Client: What is the starting design, and how does it sit on the target?

Consultant: It is a 91-residue minibinder against a transcriptional regulator of the Lrp/AsnC family from Pseudomonadota.

Target: MEAAEQVPELSAQDKKILKALQEDGRLSNADLAKKVGLSPSACWNHTRRLFDSGVIKGVHALVDPKAVQRETAVLVGIVLDRSTQDSFADFAKAARALPQVLECFLVAGEVDYFLKIRVRDLNAFNRFHSEKILALPGVRQVRTFFVLDEIKTDGLLAF

Starting design: SDDENLTEEQKPERDRRLSLGMMLRNDAMKIMEAIAKGGDLDKIIEDYKDFAAHAKEFVEDYKDSPSSSVQAMAQELADLIAEVKGLILAQ

Structure prediction before any mutation:
Amino acid sequence: MEAAEQVPELSAQDKKILKALQEDGRLSNADLAKKVGLSPSACWNHTRRLFDSGVIKGVHALVDPKAVQRETAVLVGIVLDRSTQDSFADFAKAARALPQVLECFLVAGEVDYFLKIRVRDLNAFNRFHSEKILALPGVRQVRTFFVLDEIKTDGLLAF
Amino acid sequence: SDDENLTEEQKPERDRRLSLGMMLRNDAMKIMEAIAKGGDLDKIIEDYKDFAAHAKEFVEDYKDSPSSSVQAMAQELADLIAEVKGLILAQ
Repeated sequence: MEAAEQVPELSAQDKKILKALQEDGRLSNADLAKKVGLSPSACWNHTRRLFDSGVIKGVHALVDPKAVQRETAVLVGIVLDRSTQDSFADFAKAARALPQVLECFLVAGEVDYFLKIRVRDLNAFNRFHSEKILALPGVRQVRTFFVLDEIKTDGLLAF
Repeated sequence: SDDENLTEEQKPERDRRLSLGMMLRNDAMKIMEAIAKGGDLDKIIEDYKDFAAHAKEFVEDYKDSPSSSVQAMAQELADLIAEVKGLILAQ
């Protein structure tokens, strides 16, 4: 029998709170407690710990990209030139600074990074591509995937 | 504001504390709605006691936050504790 170091894990009650808050981050403590079947005091103690520990990363609005002139989504695969020692770190730092880049993933496979980009329209993307993407450190090859339809976005975590 | 002086590591913590404070503010708003609609006074008093206890804890724990926004939230919750109590006593 292993003598395991007991690391605190999320309780079933914690998970119910997390699921409820994923669906509605504006719940009052009283409403959250009712929804998950806890007393207000127990719900407060669990919820406060989940916020304080950073298990809940934040509560933010979801914004419709069309409403803010950011309807066009593009996925961009990047292959870096690996002739320099710090090309990956330099690329990541530069990509992190571009506000049009919403997500940047280091991946395994034919490309080194995938970027999710939002801009106003195709013309805006072409300018961003020529002025900013190609200027990123170490870019050797760019593969562009225009998003024709967004079937599912903003998915909630299942657990 | 003092929030502009927060480090990048401090900003997520501020946001989480503000979200927690807003949860308590929503409790206070619902209690005030129930008072205005002539709701069950025993239920209102019970809900107030829960809210006040949690809000007092928030105020004590975060009144000296490096975040001016969190300090303002703590002050708002302190004010709500007194305001809601006053509304209940006026019933």

All structures and binding effects here come from computation, not measurement. The binder's first helix lays L20, M23 and L24 across a largely nonpolar patch that includes target W44, T47 and F51, while its N26, D27 and K30 meet the stretch from target R26 to D31. Its second helix faces target P40, W44, R48 and D52.

Client: What does R16D/D27G/E57D do, with all changes numbered on the binder?

Consultant: R16 hydrogen-bonds to the backbone of target F51, D27 to target S28 and the backbone of N29 and A30, and E57 to target W44, while also pairing with target R48. The trial is predicted to weaken binding greatly, leaving no reliable pose. Aspartate cannot donate arginine's hydrogen bond and glycine has no side chain, so two anchors probably go at once.

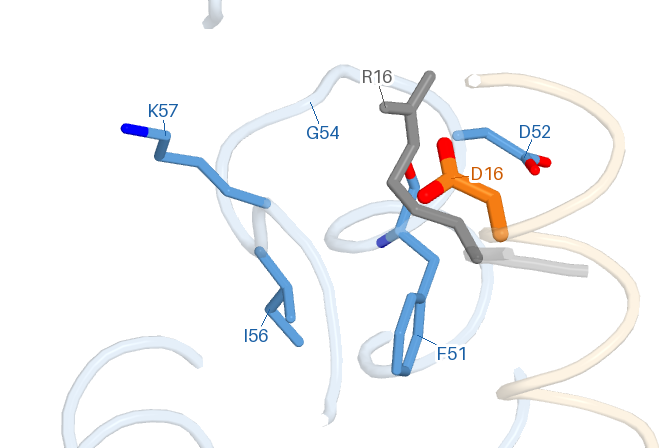
Binder R16D near target F51, G54 and K57, with the old side chain gray, the new one orange and target residues blue. Throughout, dashed lines are the polar contacts of just the one model drawn; a bond that most other predictions lack is treated as absent in the text.

Client: And S19M/D27Q/H54W?

Consultant: S19 rests on target F51 and V59, H54 on target P40 and W44, and D27 holds its hydrogen bonds. Predicted binding weakens sharply, and placement becomes uncertain. All three replacements are larger, so crowding is plausible.

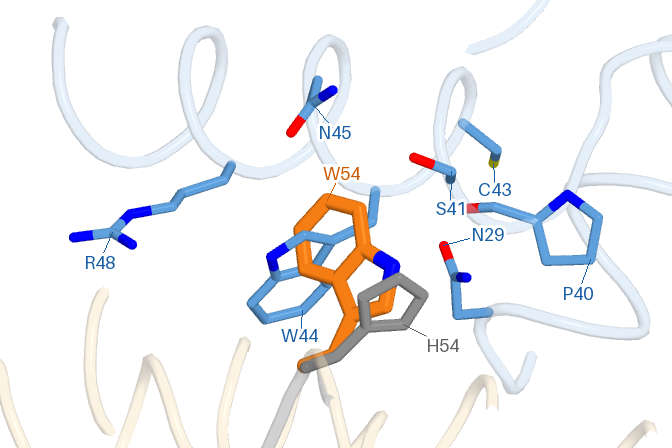
Binder H54W overlaid on the starting pose, near target P40, S41 and W44.

Client: How about D27H/K30Y/H54F?

Consultant: Besides D27 and H54, this replaces K30, which forms a salt bridge with target D31. It too is predicted to weaken binding severely, with no dependable complex. Rings at 27 and 30 may fit poorly where charged groups meet polar partners.

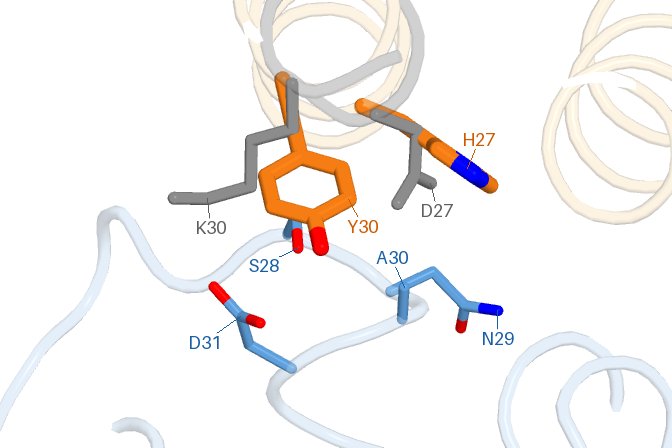
Binder D27H/K30Y beside target S28, N29, A30 and D31.

Client: What happens with M23R/D27M/E57D?

Consultant: M23 nestles among target L21, S28, N29 and T47, while D27 and E57 supply polar links. Binding is predicted to weaken drastically, and no clear pose emerges. The trial likely puts charge in a sheltered spot and a greasy chain where the target's backbone needs a hydrogen-bond acceptor. Every trial so far replaces D27, making it a suspect, though never in isolation.

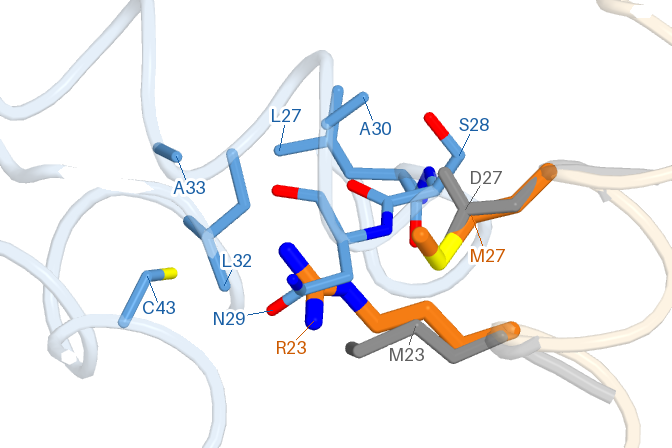
Binder M23R/D27M overlaid on the starting pose, near target S28, N29 and A30.

Client: What about M22W/H54F/E57D?

Consultant: M22 has no steady target contact, H54 lies on target P40 and W44, and E57 links target W44 and R48. This combination is predicted to strengthen binding and becomes the incumbent. F54 adds target S41 to its contacts, and D57 keeps both polar links while leaning on target W44. Binder Y62 now rests against target D52, and W22 stays off the interface. Phenylalanine plausibly suits the proline and tryptophan rings, but credit cannot be divided. H54F and E57D also appear in earlier setbacks, which points toward their companions there.

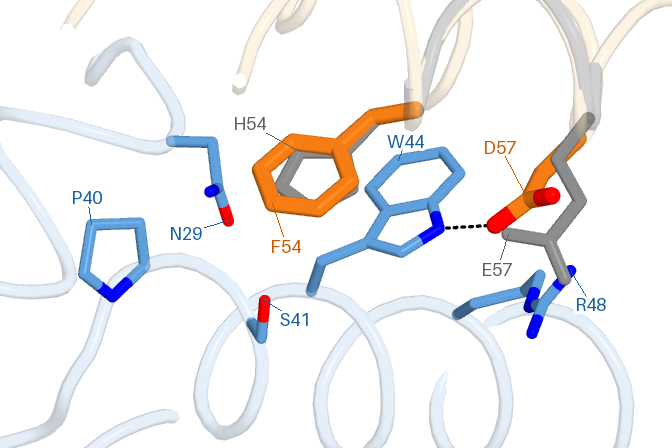
Binder H54F/E57D near target P40, S41, W44 and R48.

Client: From that incumbent, what does F54Y/D57P/Y62H do?

Consultant: F54 covers target P40, S41 and W44, D57 links target W44 and R48, and Y62 hydrogen-bonds to target D52. The trial is predicted to weaken binding. Y54 keeps the packing and adds a hydrogen bond to the backbone of target S41, and binder M23 reaches target W44. However, P57 and H62 make no steady contact, and binder D61 loses its salt bridge with target R48. Those losses probably outweigh the gains, and proline may distort the helix.

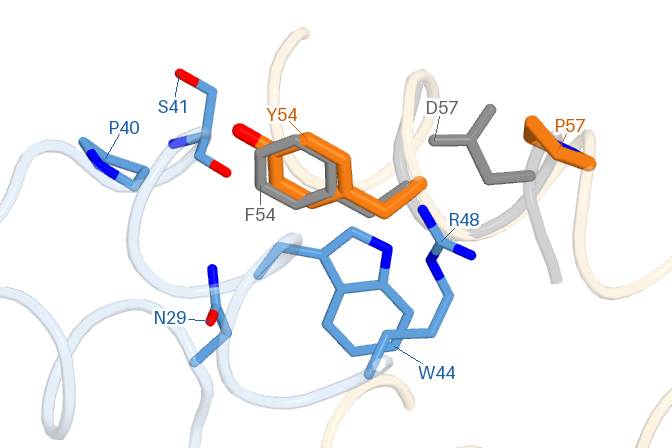
Binder F54Y/D57P near target P40, S41, W44 and R48.

Client: And L20D/L24A/D57K?

Consultant: L20 lies against target W44, R48 and F51, L24 against target W44, and D57 pairs with target R48. The prediction is much weaker binding, without a settled pose. Likely causes are stripping nonpolar cover from the tryptophan and facing the arginine with another positive charge.

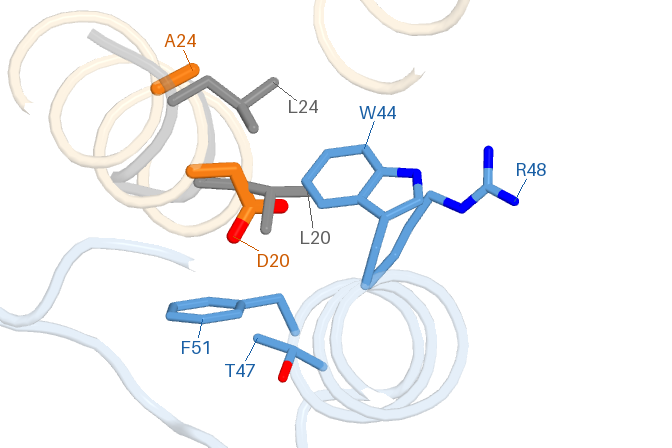
Binder L20D/L24A overlaid on the incumbent's pose, near target W44, T47, R48 and F51.

Client: What does D61N do alone?

Consultant: D61 forms a salt bridge with target R48. Replacing it is predicted to strengthen binding, so N61 joins the incumbent. It only grazes that arginine, but binder L20 gains target T47 and binder F58 gains target W44, as D57 gives up its packing on that ring. D57 already pairs with the arginine, so a second acid one turn away may be unnecessary, and removing it may let the helices settle better.

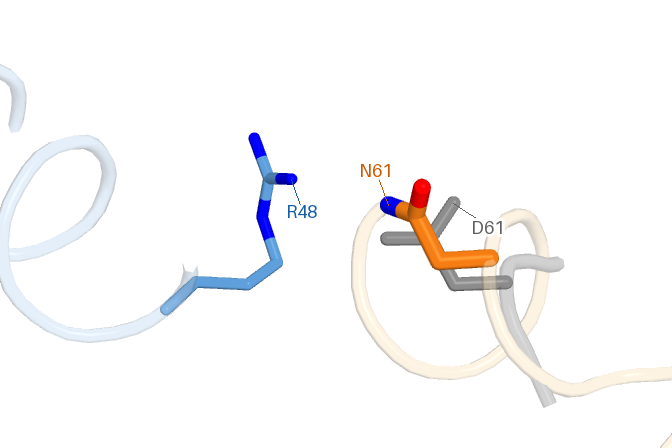
Binder D61N beside target R48.

Client: How does D50L/F54N/Y62E fare?

Consultant: D50 touches target P40, F54 spans target P40, S41 and W44, and Y62 bonds to target D52. A large weakening of binding is predicted, with no trustworthy placement. Asparagine offers less nonpolar surface than phenylalanine, and glutamate may repel the target's aspartate.

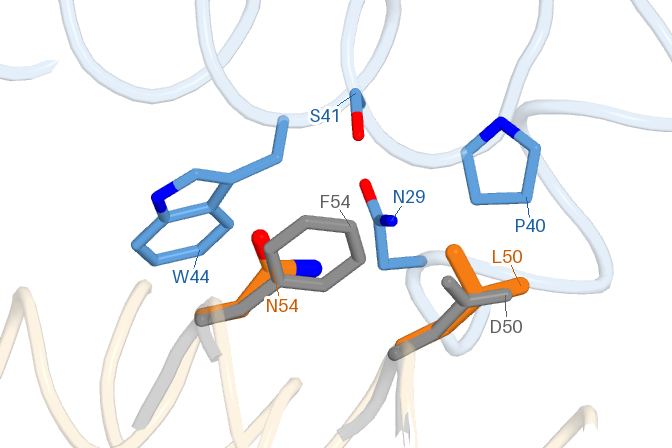
Binder D50L/F54N overlaid on the incumbent's pose, near target P40, S41 and W44.

Client: And S19R/L20F/Y62L?

Consultant: S19 sits by target F51 and V59, L20 among target W44, T47, R48 and F51, and Y62 at target D52. Together these changes are predicted to weaken binding heavily, and the pose is unresolved. Larger side chains may overfill the space around target F51, while leucine cannot supply tyrosine's hydrogen bond.

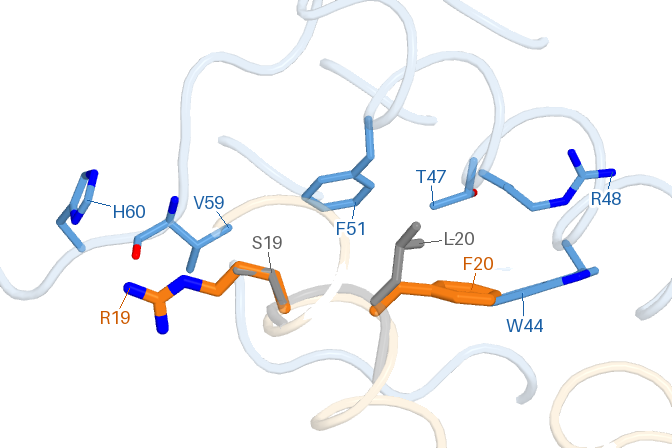
Binder S19R/L20F overlaid on the incumbent's pose, near target W44, F51 and V59.

Client: What about N26F/D50I/F54L?

Consultant: N26 hydrogen-bonds to the backbone of target R26, D50 meets target P40, and F54 covers target P40, S41 and W44. Predicted binding weakens greatly, though a pose remains. F26 lies against target R26 and S28 without the hydrogen bond, I50 still touches target P40, and L54 keeps only target W44. Binder M23 and Y62 gain target L32 and R48 respectively, but binder D27 and K30 stop packing against target S28. Added greasiness apparently cannot replace a specific bond and a broad ring.

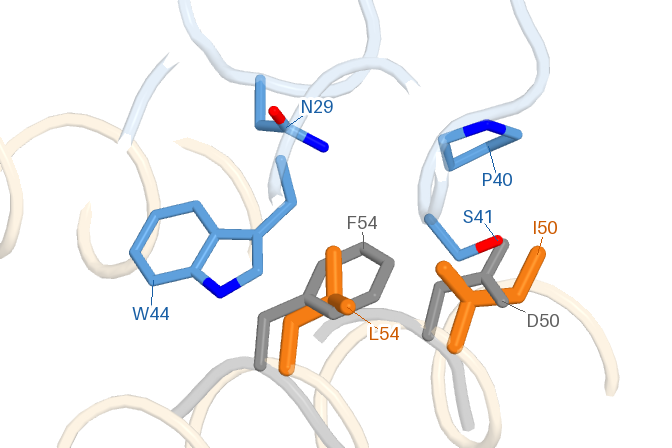
Binder D50I/F54L near target P40, S41 and W44.

Client: How does L20I/N26G/D57L compare?

Consultant: L20 fills the space by target W44 and F51, N26 bonds to target R26, and D57 links target W44 and R48. Binding is predicted to be far weaker, with no convincing pose. Glycine and leucine cannot make those side-chain bonds, and isoleucine's earlier branching may fit poorly.

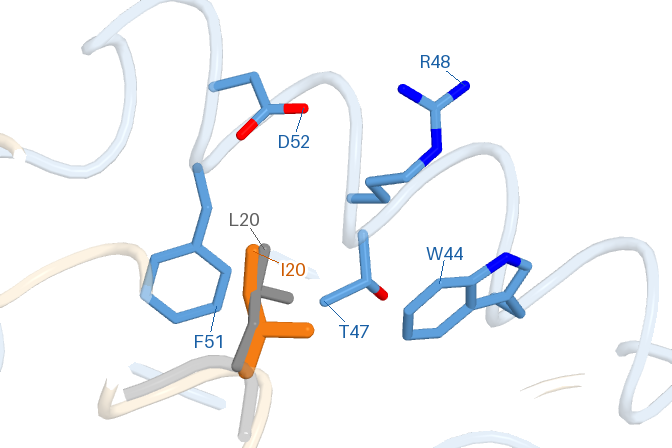
Binder L20I near target W44, T47, R48 and F51.

Client: And E13Q/R17Q/A78I?

Consultant: R17 just brushes target D52, while E13 and A78, the latter on the third helix, have no steady contact. The trial is predicted to strengthen binding and becomes the incumbent. None of the new residues steadily touches the target, so contacts do not explain the gain. An effect on the binder's own fold is possible.

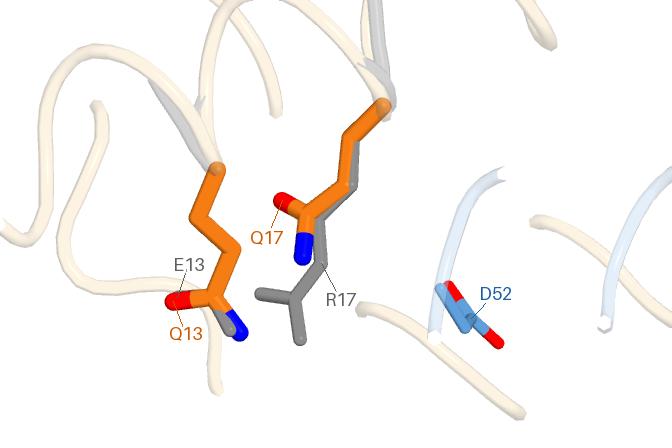
Binder E13Q/R17Q with target D52.

Client: What does R16E/L20I/Y62L do?

Consultant: R16 bonds to the backbone of target F51 and lies along target G54 and K57. L20 sits in the central patch, and Y62 bonds to target D52. These changes are predicted to weaken binding substantially, leaving the placement in doubt. Two hydrogen-bond donors disappear, which could explain it whatever isoleucine contributes.

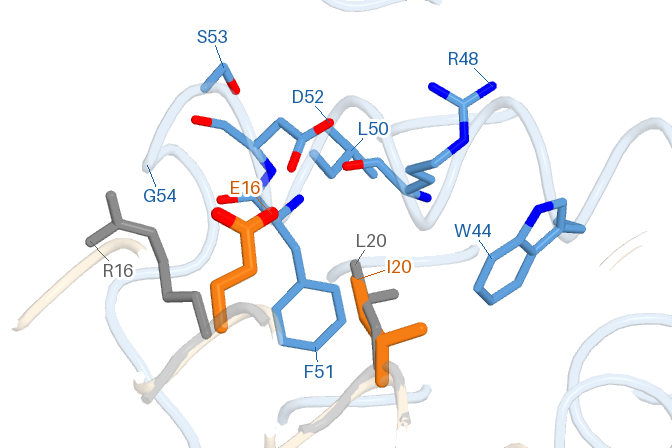
Binder R16E/L20I overlaid on the incumbent's pose, near target W44, F51 and G54.

Client: And L20Y alone?

Consultant: L20 contacts target W44, T47, R48 and F51. This single change is predicted to weaken binding greatly, and no credible pose remains. Tyrosine is probably too bulky here. Trials carrying aspartate, phenylalanine or isoleucine at this position also fare badly, consistent with a need for leucine's shape, although they include other changes.

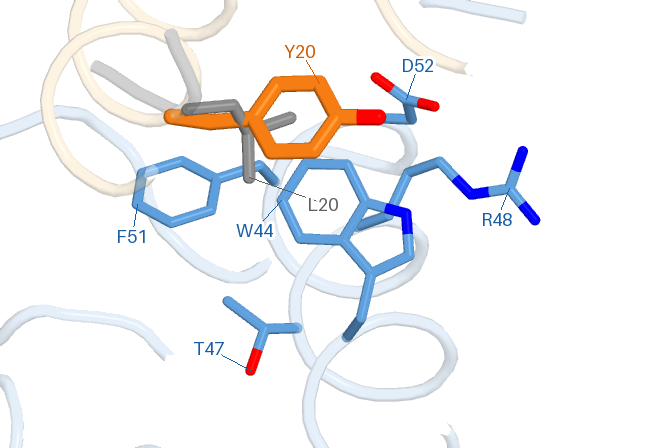
Binder L20Y among target W44, T47, R48 and F51.

Client: Which design is best overall?

Consultant: The one carrying E13Q/R17Q/M22W/H54F/E57D/D61N/A78I. It is predicted to bind far more strongly than the start, with a confidently modelled interface.

Final design: SDDENLTEEQKPQRDRQLSLGWMLRNDAMKIMEAIAKGGDLDKIIEDYKDFAAFAKDFVENYKDSPSSSVQAMAQELIDLIAEVKGLILAQ

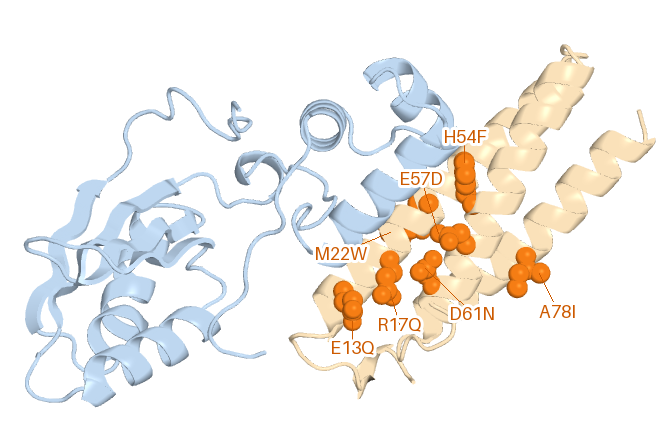
The final complex, with the target pale blue, the binder pale orange and side chains that differ from the start as orange spheres.

Client: So what does this target want from a binder?

Consultant: The predictions favor a fitted nonpolar center, with binder L20, M23, L24, F54 and F58 covering the surface around target P40, W44, T47 and F51, and a small residue at 19. Around it, they favor binder R16, N26 and D27 bonding to the target's backbone, K30 pairing with target D31, and Y62 donating to target D52. Opposite target R48, they favor an acid at 57 and neutral asparagine at 61.

They disfavor bulk or charge at 20, smaller side chains at 54, proline at 57, and trading polar anchors for greasy or oppositely charged residues. Only L20Y and D61N are isolated, so the other preferences are inferred from contacts and combined changes.